The target is a bacterial secretion system C-terminal sorting domain-containing protein.

Target sequence: MSGIKVYPNPAQTQFTVTGITENSNITVTDMMGKVVYQTTSTTANQIQINATNWAKGLYIVQVKGNQSSTALKIIKK

Starting nanobody, numbered sequentially along the chain: QVQLQESGGGLVQAGGSLRLSCAASGSKFVPLGMGWYRQAPGKEREFVAGINLLGVTAYADSVKGRFTISRDNAKNTVYLQMNSLKPEDTAVYYCAVSLEPVGIGLWRREDVYDYWGQGTQVTVSS

Backbone model:
Amino acid sequence: MSGIKVYPNPAQTQFTVTGITENSNITVTDMMGKVVYQTTSTTANQIQINATNWAKGLYIVQVKGNQSSTALKIIKK
Amino acid sequence: QVQLQESGGGLVQAGGSLRLSCAASGSKFVPLGMGWYRQAPGKEREFVAGINLLGVTAYADSVKGRFTISRDNAKNTVYLQMNSLKPEDTAVYYCAVSLEPVGIGLWRREDVYDYWGQGTQVTVSS
């Protein structure tokens, strides 16, 4: 999971999660833990996420596979 | 598969301080939520404090202003600084982690935590 990155960060309208190497669920939550984006599963090695309607602030991007997970901070501006 | 190891408990006089630590190991999964619960003899286990990966915290009313939760994300370790200890703080303190996103209002629910430590005894004498 160490190869996962998000860009741009800060994000304005959208950002990309890249470096996905296994089937993964991606969940994005705000600072209070509210889910603003969730996949059921993806085989793509990257995914673009629309953040246009998200409030400005900090978010956690979780990428969870069957054997590991990672979590990254992203700033919505 | 996550191993939780609490440390820092012990015997202390009222008004004293203790610092608890809990390290999460043995897993490739990043804990999103980490928290502390306690159970006094004859009582139900109760929420003490929680913290998420972004550093947002919540506390039980009985410990606000006296206890401080913090975490070191690089070490997957959560801490509880306990100041101005009272005899009613005497309990077994348990560390808990969630691997799933959990809204801050749900941190007081035991069923949102995936793994629990074995507990460390804190005894506050008068």

All structures and binding effects here are model predictions, so experiments might show something different.

The first trial is N52P, and the predicted binding call is a large loss. In the starting design, binder N52 in CDR2 hydrogen-bonds to the backbone of target M31. With proline there, the nanobody cannot be placed reliably on the target. Proline cannot donate a hydrogen bond and also restricts the backbone, either of which could be responsible. The starting design remains the running best.

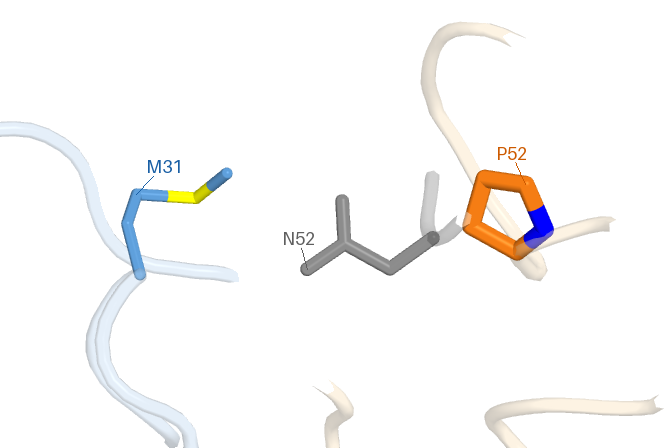
N52P beside target M31, with the old side chain in gray, the new one in orange and the target in blue. Here and below, any dashes link polar atoms that lie close in one sampled model; the text goes by what most predictions agree on, which may be fewer bonds.

For F29V, the model output is severely impaired binding. Binder F29 in CDR1 lies against target K64, Q67, S68 and S69, and the valine variant has no dependable binding mode. A broad aromatic ring can cover the backbone and side-chain carbons of even polar residues, and valine is probably too short to do the same.

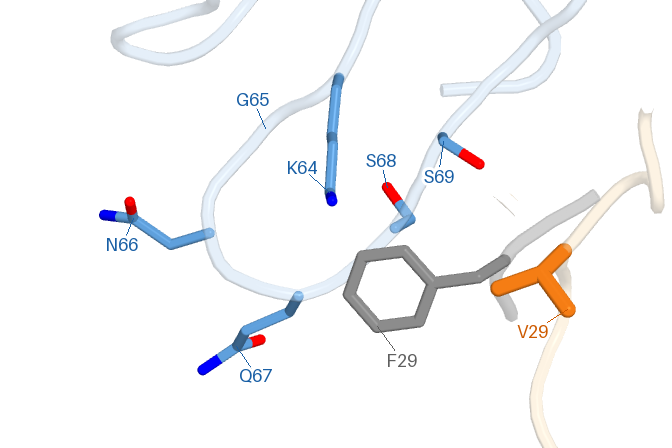
F29V with the target stretch from K64 to S69.

With A58L, the binder is predicted to hold the target more tightly. Neither alanine nor leucine at this CDR2 position keeps up any contact with the target, so the contacts do not explain the gain. A58L is carried forward in the running best.

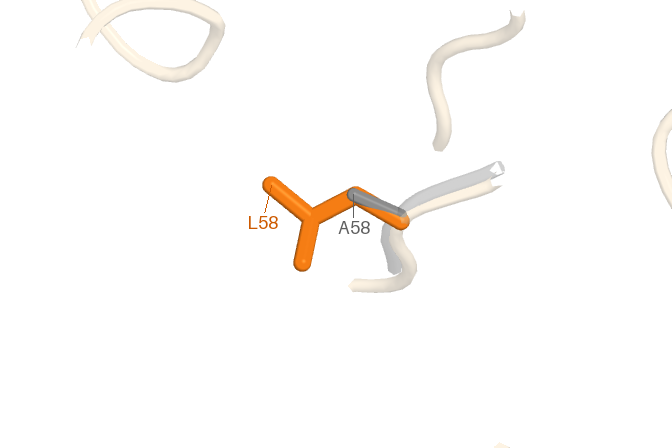
A58L on the binder, with no target residue near enough to draw.

As a result of N52D, computed affinity falls sharply. Aspartate has nearly the shape of asparagine, yet the model no longer settles on a complex. The amide of binder N52 can donate a hydrogen bond to the backbone of target M31, whereas a carboxylate cannot. Taken with the proline result, this suggests that the position needs a donor.

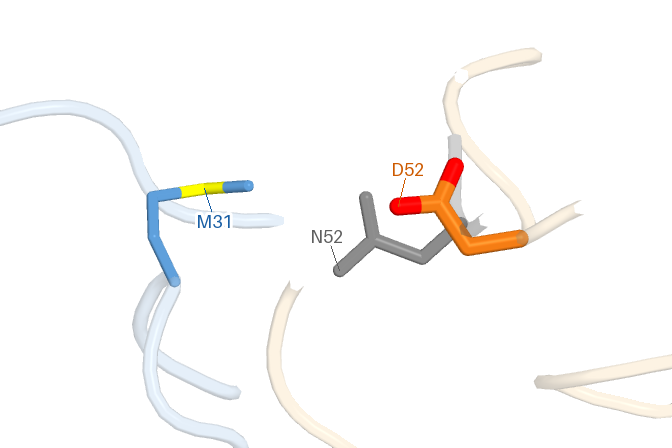
N52D next to target M31.

The thing to know about V102S is that it leaves the modelled interaction about where it was. Binder V102 in CDR3 only grazes target M32 and G33, and serine does likewise. So little of the valine meets the target that its hydrophobicity probably contributes little. The running best keeps V102.

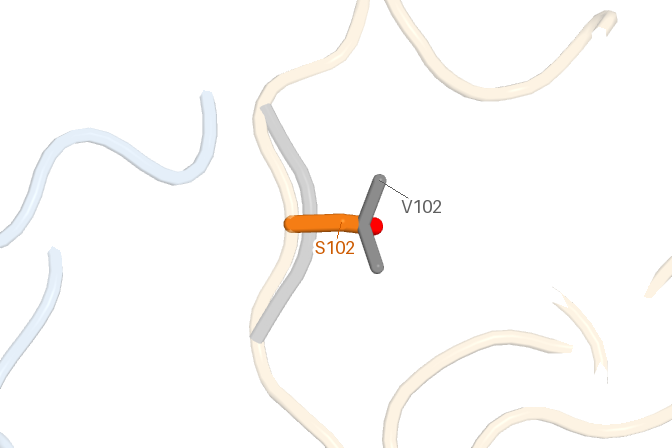
V102S, with no target residue within drawing distance.

The computed call for K28W is a large loss of binding. Binder K28 in CDR1 rests against target S68 and forms a backbone-to-backbone hydrogen bond with target S69. Tryptophan could in principle keep that bond, but the variant has no trustworthy placement. Its bulky ring may prevent the two backbones from lying close together.

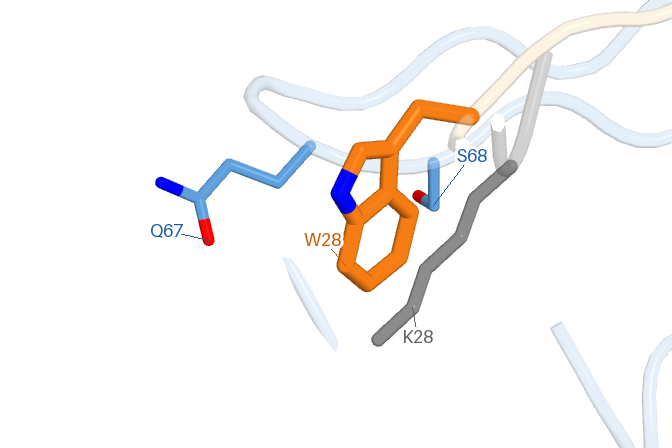
K28W near target Q67 and S68.

Model output for L54I+I104N is greatly impaired binding. Binder L54 in CDR2 nestles among target M31, L58, I60 and K73, while binder I104 in CDR3 leans on target M32 and shares a backbone hydrogen bond with it. The double variant yields no reliable complex. Isoleucine branches closer to the backbone than leucine and may fit poorly, and asparagine is a poor partner for a greasy methionine, but this trial cannot separate the two effects.

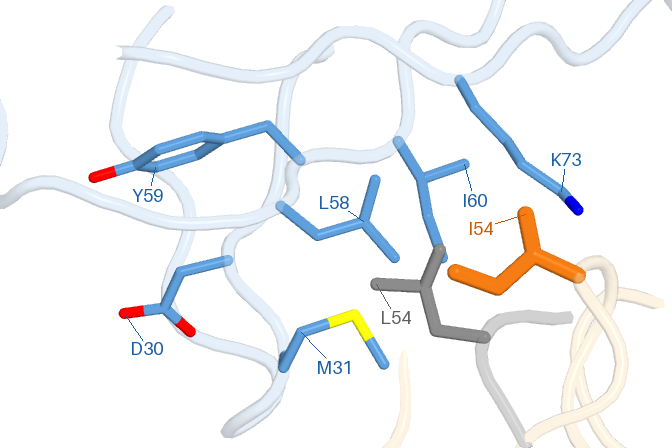
L54I among target D30, M31, L58, Y59, I60 and K73.

With G103V+G105S, the binder appears in the model to bind more tightly. In CDR3, position 103 skims target M32 and G33 before and after, and position 105 has no lasting target contact in either form. The contacts therefore offer no explanation. Replacing flexible glycines may steady the loop around binder I104, though neither change can be credited alone. Both join A58L in the running best.

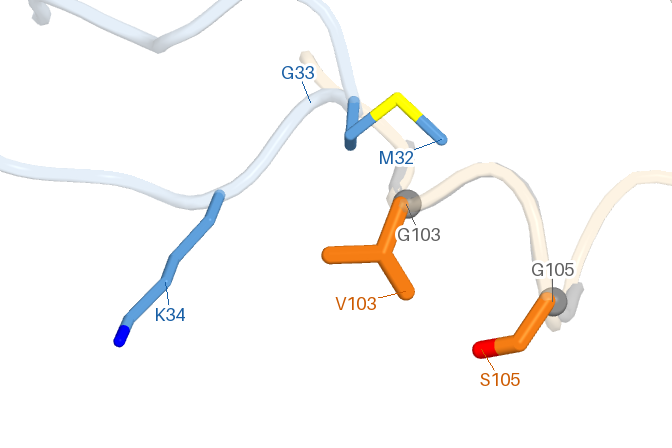
G103V+G105S beside target M32, G33 and K34.

As a result of V102P, predicted affinity drops steeply. Proline brushes target M32 and G33 just as valine does, so no lost contact accounts for this. Since serine is tolerated here, the likelier cause is proline's constrained backbone, which may not suit the shape of CDR3.

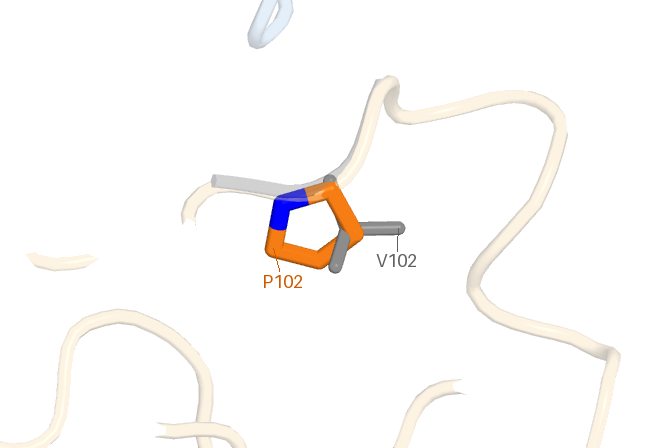
V102P, with no target residue close enough to show.

The point about L54P is that it greatly weakens the predicted interaction. In the running best, binder L54 touches target M31, L58, Y59, I60 and K73, whereas proline reaches only M31 and I60. Leucine's length seems necessary to cover this largely hydrophobic patch, and proline may also strain CDR2.

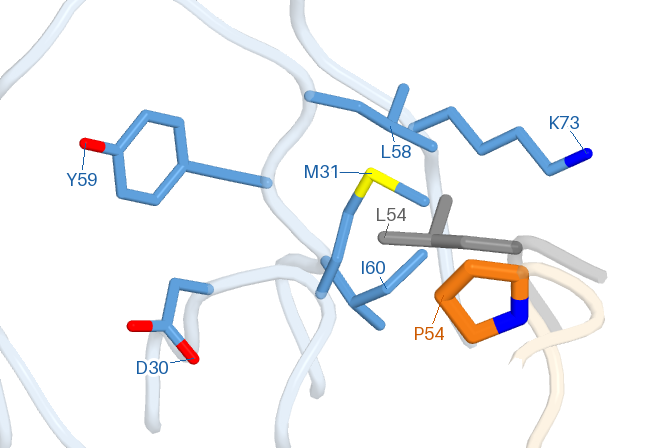
L54P with target D30, M31, L58, Y59, I60 and K73.

For L53Q+L99Y, the predicted call is a heavy loss of binding. Binder L53 in CDR2 sits against target I60, and binder L99 in CDR3 makes a backbone hydrogen bond to target Q62. After the changes, the binding geometry is uncertain. Glutamine may be too polar beside I60, or tyrosine too bulky near Q62, and either or both could be at fault.

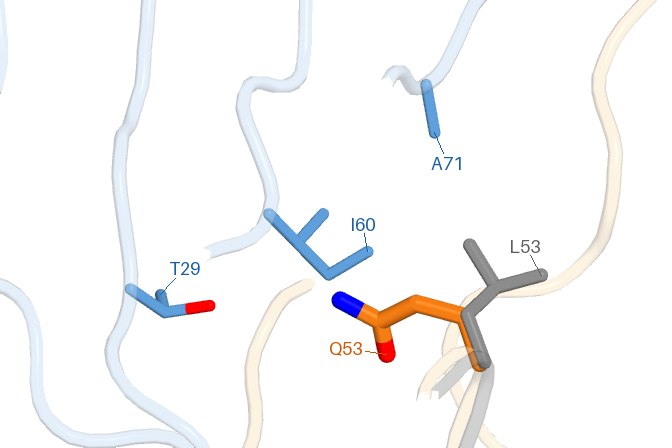
L53Q laid onto the earlier design's pose, with target T29, I60 and A71.

The model's output for V103D is impaired binding. Aspartate keeps valine's glancing contact with target M32 and G33 and also grazes target K34, but forms no salt bridge with it. Elsewhere, binder L54 loses touch with target Y59. One possible cost is holding a negative charge beside methionine without a firm partner to compensate.

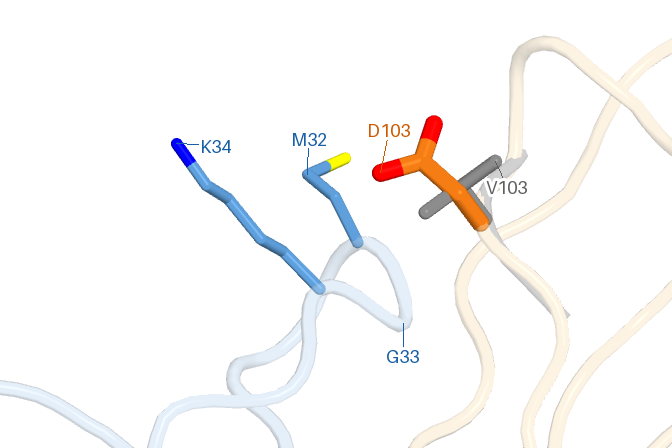
V103D near target M32, G33 and K34.

With E100D, the binder is expected to bind about as tightly as before. Binder E100 in CDR3 forms a salt bridge with target K64, and aspartate preserves it. The flexible lysine can presumably accommodate the shorter acid. The running best retains E100.

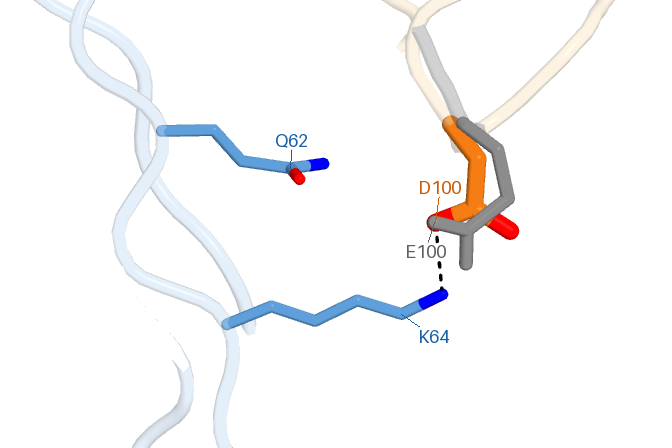
E100D with target Q62 and K64.

After L53A, computed affinity roughly holds. Alanine still meets target I60, and new contacts appear between binder V30 and target S69 and between binder P101 and target V35. Leucine's full bulk seems dispensable here, perhaps because the interface resettles slightly. The change is not carried forward.

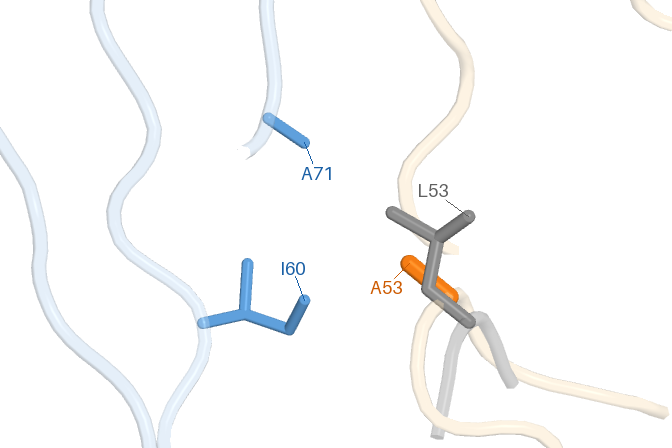
L53A beside target I60 and A71.

The thing to know about L53R+E100V is that it makes the modelled interaction far weaker. No convincing complex emerges. Arginine brings a long, charged side chain to the spot where leucine meets hydrophobic target I60, and valine cannot form the salt bridge with target K64. Both are plausible causes, but neither change is tested alone.

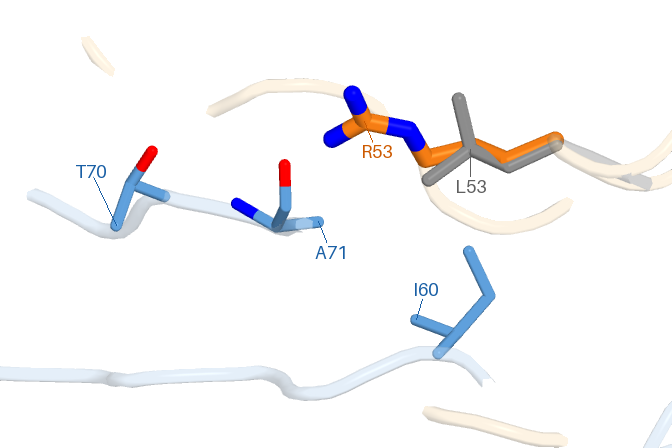
L53R laid onto the earlier design's pose, with target I60, T70 and A71.

The predicted binding call for V103H is essentially no change. Histidine presses against target M32, G33 and K34, where valine only skims the first two, so more contact need not mean a better prediction. Binder L54 again loses target Y59, which suggests that this loss alone does not explain the V103D result. The running best keeps V103.

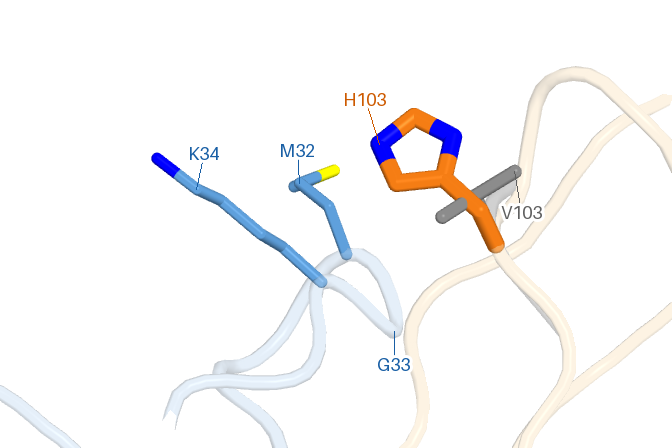
V103H alongside target M32, G33 and K34.

The best design overall is A58L+G103V+G105S. It is predicted to bind far better than the starting nanobody, and its interface is modelled with confidence.

Final sequence: QVQLQESGGGLVQAGGSLRLSCAASGSKFVPLGMGWYRQAPGKEREFVAGINLLGVTLYADSVKGRFTISRDNAKNTVYLQMNSLKPEDTAVYYCAVSLEPVVISLWRREDVYDYWGQGTQVTVSS

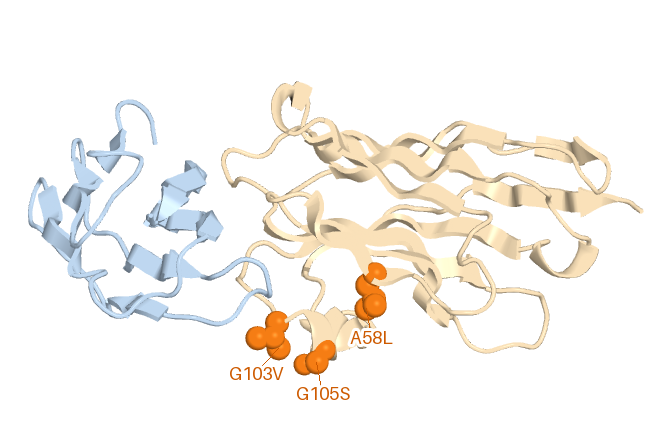
The whole final complex, with the target in pale blue, the binder in pale orange and the side chains that differ from the start as orange spheres.

The predictions favor a binder that keeps its contacts through all three CDRs. In CDR1, that means a broad aromatic side chain at 29 against the target's K64 to S69 stretch, flanked by backbone hydrogen bonds from binder K28 and V30 to target S69. In CDR2, it means asparagine at 52 for the backbone of target M31, and leucine at 54 for the patch around target I60. Binder position 53 accepts either leucine or alanine. In CDR3, either acid at 100 pairs with target K64, while binder L99 bonds to target Q62 and binder I104 lies on target M32.

The predicted gains come from positions with little or no target contact: leucine at binder 58, and valine at 103 together with serine at 105. The predictions argue against proline at binder 52, 54 or 102, aspartate at 52 or 103, valine at 29 and tryptophan at 28. They also disfavor L54I+I104N, L53Q+L99Y and L53R+E100V, each judged only as a pair.